Reading the interface of a minibinder, mutation by mutation

The starting design is a 78-residue minibinder that rests mainly its first and fourth helices against a Thermaceae protein, or one domain of it, listed under the name dTDP-3-amino-3,4,6-trideoxy-alpha-D-glucopyranose.

Starting design: MRPPPTREELRDLGIDLMQSFQLENAEYSPAARRRHAARARAAIARAGWDERDVADVLGESSPHLKSFEYQLRRVLGL

Target: MARNAYGWLYDKIYSFKDYAHEAALIREIIHSRNPGASSLLDVACGTGKHLDYLKAYYQVVGTDLDEGQLEEARKRHPDVAFYQADMRDFDLGQRFDAVTCLFSAIGHTGGVEGLGRAVASMARHLEPGGVLLIEPWLSPEVWQNGRPHAVFVDEPELKVVRMNTSRQEGRQSVLEFHYLLARPQGVEYFTEELRLFLFTHEEYMDAFRQAGLSVEFDPQGLTGRGLYVGLRS

The predicted pose of the binder on its target:
């Protein structure tokens, strides 16, 4: 029954991720299309790691469906507003010069209809001239079932192994993570399941177009998955 | 000299490499990344292909495979 109960564990697992570099790229991309941008909404912001760096450039707001993640985000950023919201249908009552949905978060929308609703909801939060950035999850043509994978954290008082294989149920990629977590207090084992829908390139493009946005795909992106860049006229 | 891979041949080899690169890039240490790069290089060589030909075919494919071209070139120093 244990789920990932420790927001700090997420930060340790992804300590290798260069959030500062990603934020700098995000700023460059936004600036090139909306040089006057000053406000940014990060949708599915998790524990707020990108906001560590983005708040130096923008007045930021974060949303996430997971209140446990937001509890960590609020501790990290007591000066930032965070709202619990489902990206597929939300209204914060304000607009932003930029909206981001990063890493694997868009995969949680669960299907093409959910993707369309999420992009539409995010687009409604853009000012005219505003920019929507969506980092895609893996596509069906890239995904392979059965691949084992492991991540290790090795610090003096913290050892973690996260292992998984991967499978596919219909168009859902399914990652069942198995953790061993060792601290001075002892060793514990728990699991976590992640389900991320495998959208095609055209499904992303169509979602942006149906939301009234022009859209480009940047193959370099932030972390090697590419990046969809939408612009509200 | 072996001709460049077809998309189907690359799918068999490239899918193994691409999923590992995507997951490993997001979630692993620099040492793990170097090990996966070494395995990719060895697999391409064992198949008898040139690394640049593999990268070129990825770049001519779908947009998401172009993302892997960029990543493969970066990791292998192409």
């Amino acid at each position: 029954m244990a789920r990932n109960a420790y927001g700090w564990l997420y930060d340790k697992i992804y300590s290798f991720k260069d959030y500062a570099h990603e934020a700098a790229l995000i700023r460059e991309i936004i600036h090139s299309r909306n040089p006057g941008a000053s406000s940014l909404l990060d949708v599915a912001c998790g524990t707020g790691k990108h906001l560590d760096y983005l708040k130096a450039y923008y007045q930021v707001v974060g949303t996430d469906l997971d209140e446990g993640q937001l509890e960590e985000a609020r501790k990290r950023h007591p000066d930032v507003a965070f709202y619990q919201a489902d990206m597929r249908d939300f209204d914060l009552g304000q607009r932003f010069d930029a909206v981001t949905c990063l890493f694997s978060a868009i995969g949680h929308t669960g299907g093409v209809e959910g993707l369309g609703r999420a992009v539409a909801s995010m687009a409604r939060h853009l000012e005219p001239g505003g920019v929507l950035l969506i980092e895609p999850w893996l596509s069906p043509e890239v995904w392979q079932n059965g691949r084992p994978h492991a991540v290790f954290v090795d610090e003096p008082e913290l050892k973690v192994v996260r292992m998984n294989t991967s499978r596919q149920e219909g168009r859902q990629s399914v990652l069942e993570f198995h953790y061993l977590l060792a601290r001075p207090q002892g060793v514990e084992y728990f699991t976590e399941e992640l389900r991320l829908f495998l959208f095609t390139h055209e499904e992303y493009m169509d979602a942006f177009r149906q939301a009234g946005l022009s859209v480009e795909f940047d193959p370099q992106g932030l972390t090697g998955r590419g990046l969809y860049v939408g612009l509200r006229s | 000299m072996r001709p460049p891979p077809t998309r189907e041949e690359l799918r068999d080899l490239g899918i193994d490499l691409m999923q590992s690169f995507q997951l490993e890039n997001a979630e692993y240490s620099p040492a793990a990344r170097r090990r996966h790069a070494a395995r990719a290089r060895a697999a391409i060589a064992r198949a008898g292909w040139d690394e640049r030909d593999v990268a070129d075919v990825l770049g001519e494919s779908s947009p998401h495979l172009k993302s892997f071209e960029y990543q493969l070139r970066r990791v292998l120093g192409l």

Helix 1 lies along the target's W137–H149 stretch and reaches R225, while the following loop touches target F16. Helix 4 meets target S139, E141, H201, F217 and P219, among others. All structures and binding outcomes here come from computer prediction, and none is measured in the laboratory. Every mutation is in the binder, and each variant is built from and compared with the incumbent, the best design so far.

Variant 1. Problem: S67, in helix 4, contacts target P219 and R225 and hydrogen-bonds to the P219 backbone. What does S67A do? Solution: It is predicted to boost binding greatly and is carried forward. Alanine keeps both neighbours without the hydrogen bond, and binder Q22 gains hydrogen bonds to target R225 and the T223 backbone. A small nonpolar group probably suits the proline ring better than a hydroxyl.

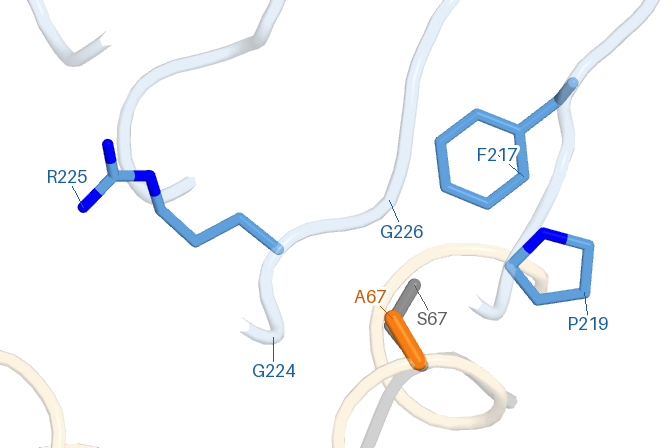
S67A near target P219, G224 and R225, with the old side chain gray, the new one orange and target residues blue. Throughout, dashed lines are the polar contacts of just the one model drawn; only those that persist from model to model count as bonds in the text.

Variant 2. Problem: In the incumbent, E24 of helix 1 lies against target H149 and hydrogen-bonds to the A150 backbone. How does E24T fare? Solution: It is a far poorer predicted binder and cannot be placed reliably on the target. Threonine may be too short to reach that strand's backbone.

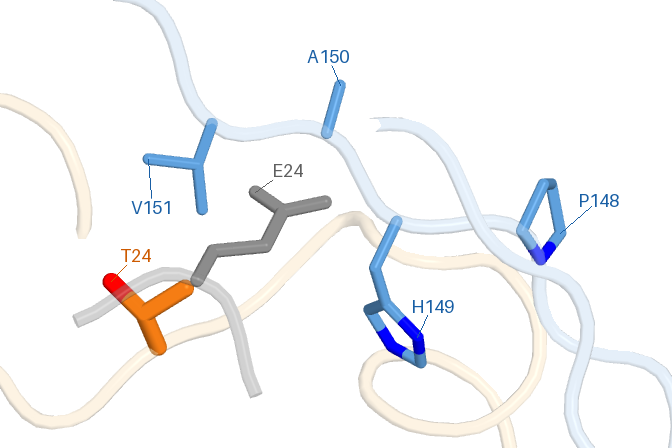
E24T laid onto the earlier design's pose, beside target H149, A150 and V151.

Variant 3. Problem: A67 sits against target P219 and R225. What happens with A67D? Solution: The variant underperforms badly in silico, and its position on the target becomes uncertain. Despite the nearby arginine, the site seems ill-suited to a larger, charged group that is costly to strip of water.

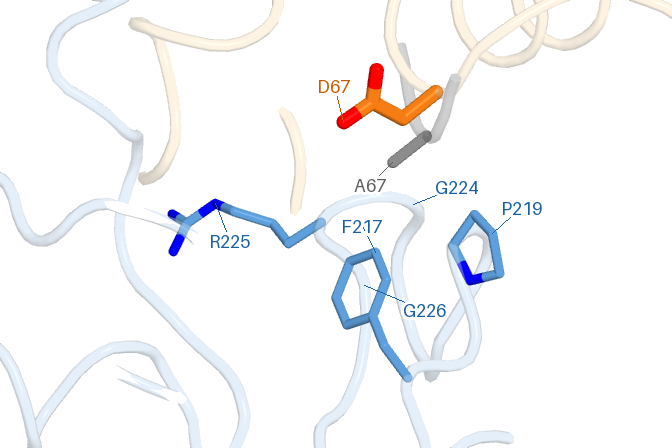
A67D beside target P219, G224 and R225.

Variant 4. Problem: S29, in the loop after helix 1, touches target F16. What comes of S29N? Solution: It is a better predicted binder and becomes the incumbent. Asparagine still meets F16, while binder N25 gains contact with target V151 and a hydrogen bond to the I13 backbone. The benefit may lie in how the whole loop settles.

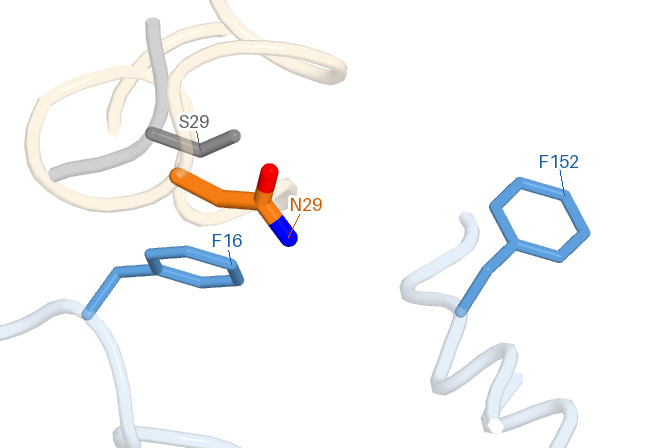
S29N with target F16 and F152.

Variant 5. Problem: E24 still meets target H149 and the A150 backbone. How does E24S compare? Solution: It is inferior by the score. Serine only grazes target H149, A150 and V151, and the backbone hydrogen bond is gone. As with threonine, a hydroxyl on a short side chain apparently cannot replace glutamate's reach.

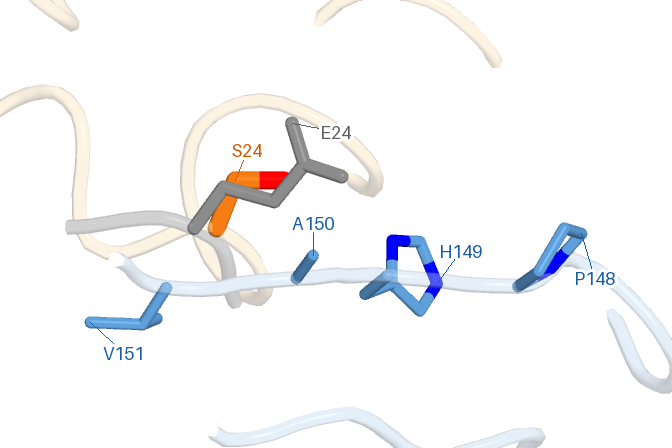
E24S beside target H149, A150 and V151.

Variant 6. Problem: L23, in helix 1, nestles among target W137, W143, H149 and L175. What is the effect of L23F? Solution: It is predicted to diminish binding. Phenylalanine keeps those neighbours and adds target L138, but binder S20 and E27 lose hydrogen bonds to target H149 and T223. The larger ring may nudge the helix out of place, so extra contact need not mean a better fit.

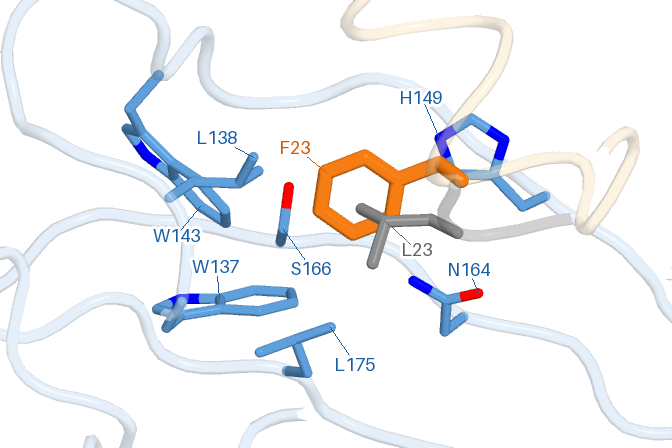
L23F among target W137, L138, W143, H149 and L175.

Variant 7. Problem: L23 occupies that same largely aromatic pocket. What about L23Q? Solution: This is a much poorer predicted binder. Glutamine touches and hydrogen-bonds to target H149 but gives up both tryptophans and L175. A polar bond seems a poor exchange for burying leucine against nonpolar surfaces.

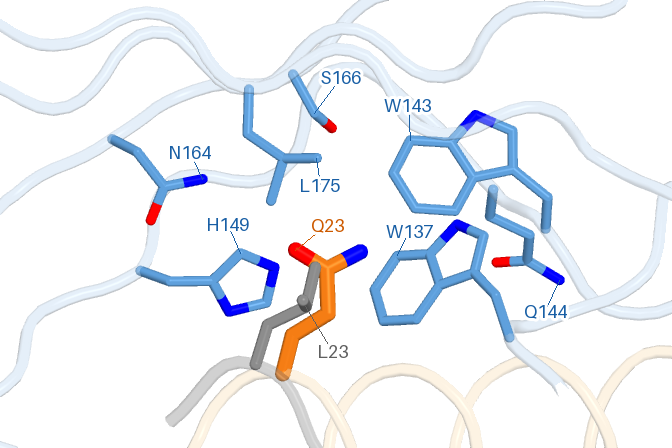
L23Q with target W137, W143, H149 and L175.

Variant 8. Problem: F68, in helix 4, leans on target L138 and V142. How does F68L turn out? Solution: It outperforms the incumbent in silico and takes its place. Leucine touches only V142, while binder L23 picks up target L138 and lets go of L175. The smaller side chain may let the two helices share this nonpolar patch more comfortably.

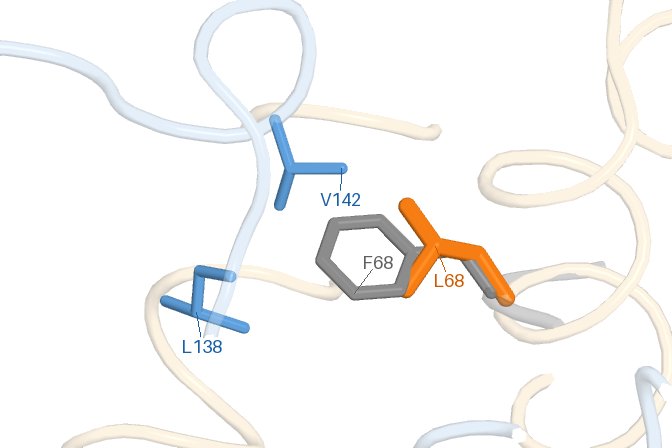
F68L beside target L138 and V142.

Variant 9. Problem: Q19, in helix 1, contacts target W143 and Q144 and hydrogen-bonds to the Q144 backbone. What follows from Q19W? Solution: Predicted binding is about the same, so the incumbent stays. Tryptophan spreads across target V142, Q144, R147 and S166 without that hydrogen bond. Broader contact perhaps offsets the lost polar interaction.

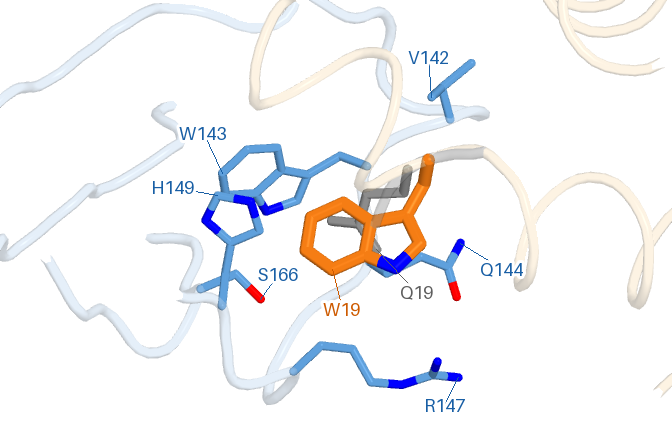
Q19W with target V142, W143, Q144, R147 and S166.

Variant 10. Problem: P63 begins helix 4, against target H201 and F217. What does P63E bring? Solution: It is far inferior by the score. Glutamate touches the same residues, so the contacts alone do not explain the drop. Proline's rigid ring may both steady the start of the helix and fit these aromatic side chains.

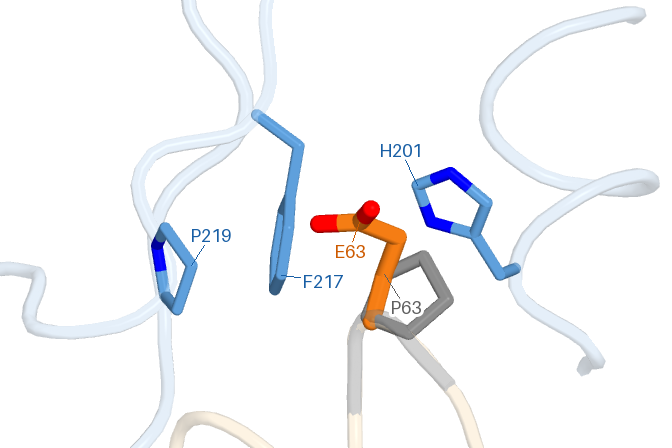
P63E beside target H201, F217 and P219.

Variant 11. Problem: Y28, in the loop after helix 1, contacts target Y14, K17, F103 and T223. How does Y28R perform? Solution: The mutation is predicted to diminish binding sharply. Arginine leaves that cluster and hydrogen-bonds to target H21, while binder E27 loses target T223 and R225. The tyrosine ring likely anchors the loop, and a positive charge may be unwelcome near target K17.

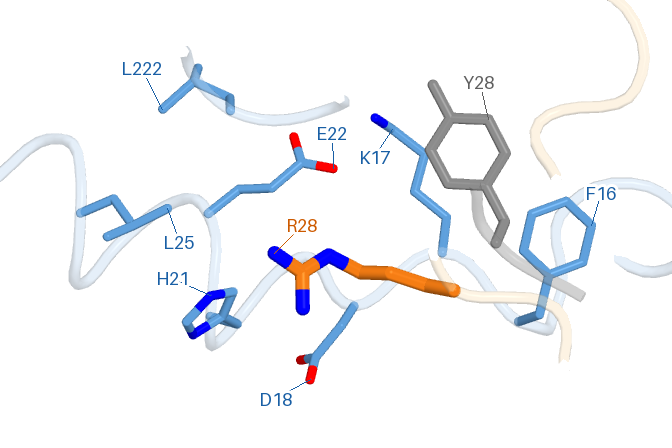
E28's neighbourhood is not the subject here; the view shows Y28R with target F16, K17, H21 and E22.

Variant 12. Problem: E69, in helix 4, has no lasting contact with the target. What is the result of E69R? Solution: It underperforms by a wide margin in silico. Arginine makes no lasting contact either, though binder L23 loses target W137 and L138. Direct contacts offer no explanation; reversing the charge might disturb the binder's own structure.

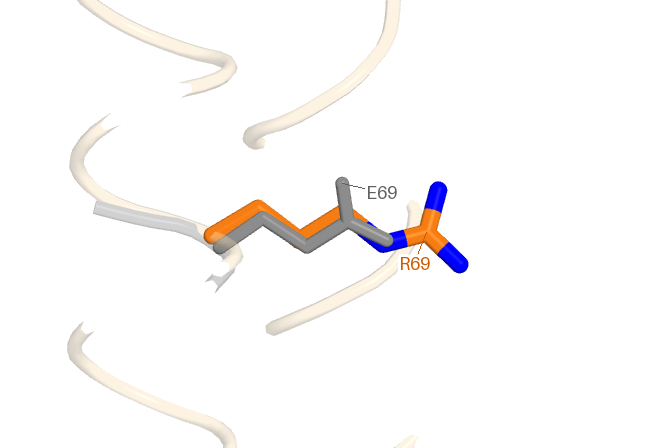
E69R, with no target residue near enough to be drawn.

Variant 13. Problem: L65, in helix 4, rests against target E141. Where does L65K leave the design? Solution: It is a far poorer predicted binder. Lysine still touches E141, but no salt bridge appears, and binder E27 loses its hydrogen bond to target T223. The cause is unclear, although leucine's nonpolar shape may matter more here than an opposite charge.

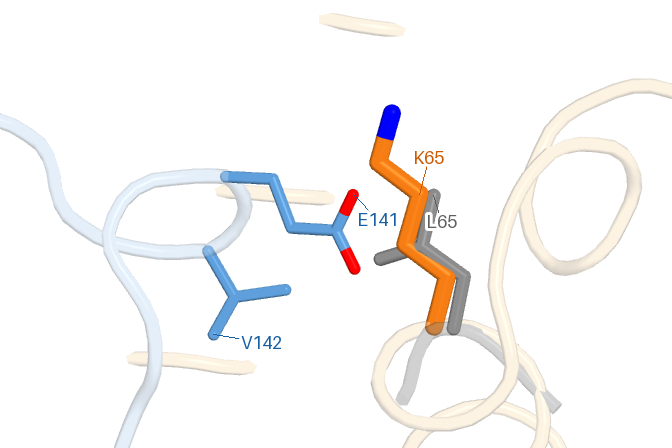
L65K beside target E141 and V142.

Variant 14. Problem: E24 now contacts target H149 and A150, keeping its hydrogen bond to the A150 backbone. What does E24W do? Solution: It is much inferior by the score, and no dependable bound arrangement emerges. Tryptophan has length but no carboxylate to accept a backbone hydrogen bond. Together with threonine and serine, it suggests that both reach and chemistry matter.

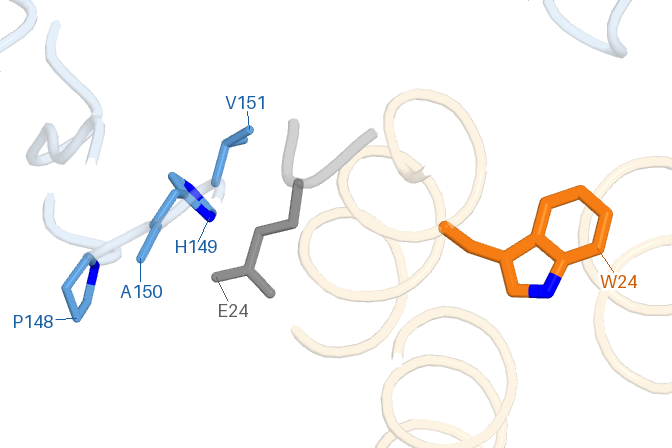
E24W laid onto the earlier design's pose, beside target H149, A150 and V151.

Variant 15. Problem: P63 lies against target H201 and F217. How does P63I compare? Solution: It underperforms heavily in silico. Isoleucine keeps both contacts and adds target P219, while binder H64 loses target Y204. Since charged and nonpolar replacements both fare badly, proline's shape and backbone constraint are the likelier requirement.

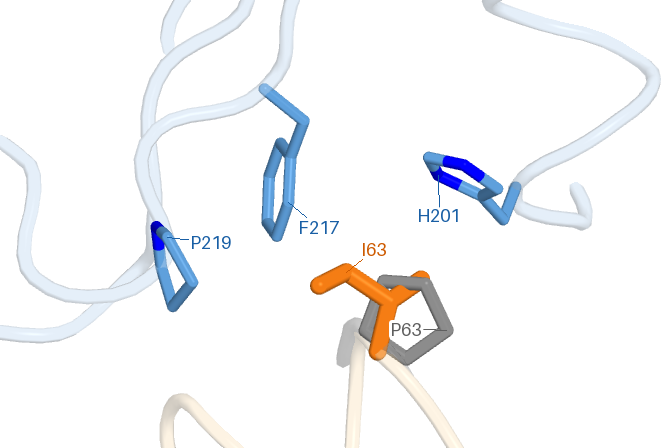
P63I beside target H201, F217 and P219.

Variant 16. Problem: N29 touches target F16. What happens with N29T? Solution: It is predicted to diminish binding greatly. Threonine holds no lasting target contact, and binder E27 loses target T223 and R225. Serine and asparagine both reach F16, so threonine's branching close to the backbone may distort the loop.

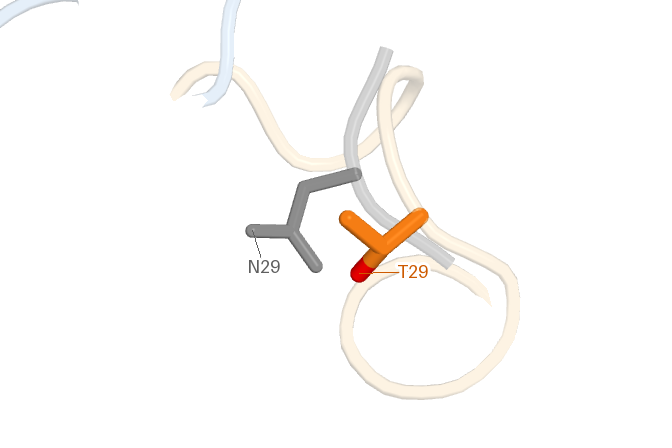
N29T with the old binder laid onto the new pose, and no target residue near enough to be drawn.

The best design overall is variant 8, which carries S67A, S29N and F68L. It is a far better predicted binder than the start, and its interface is modelled with confidence.

Final design: MRPPPTREELRDLGIDLMQSFQLENAEYNPAARRRHAARARAAIARAGWDERDVADVLGESSPHLKALEYQLRRVLGL

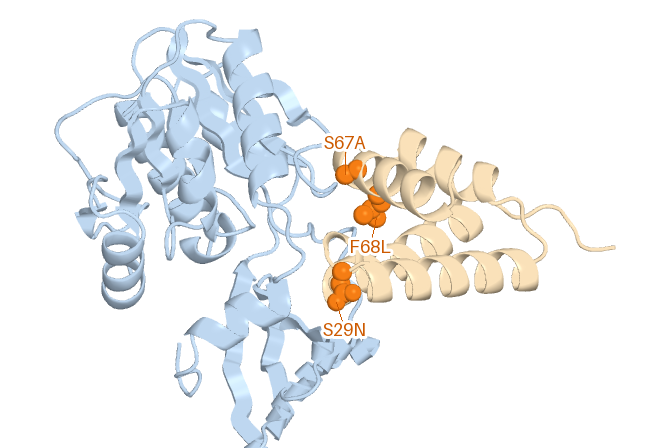
The whole final complex, with the target pale blue, the binder pale orange and the side chains that differ from the start as orange spheres.

On helix 1, the predictions favor a medium-sized nonpolar side chain, L23, among target W137, L138, W143 and H149, and a long hydrogen-bond acceptor, E24, reaching the target's A150 backbone. Binder position 19 accepts glutamine or tryptophan about equally. In the loop, they favor aromatic Y28 against target Y14, K17 and F103, and N29 beside target F16.

On helix 4, they favor rigid P63 against target H201 and F217, nonpolar L65 by target E141, small A67 against target P219, and leucine over phenylalanine at 68, by target V142. Binder D16 and E27 form modelled salt bridges with target R147 and R225, and binder H64 hydrogen-bonds to target S139 and Y228, though no variant tests these three directly.

The predictions argue against replacing binder P63 or E24, putting an aromatic or polar group at 23, or using threonine at 29. They also disfavor positive charges at binder positions 28, 65 and 69 and a negative one at 67, even where an opposite charge on the target lies close by.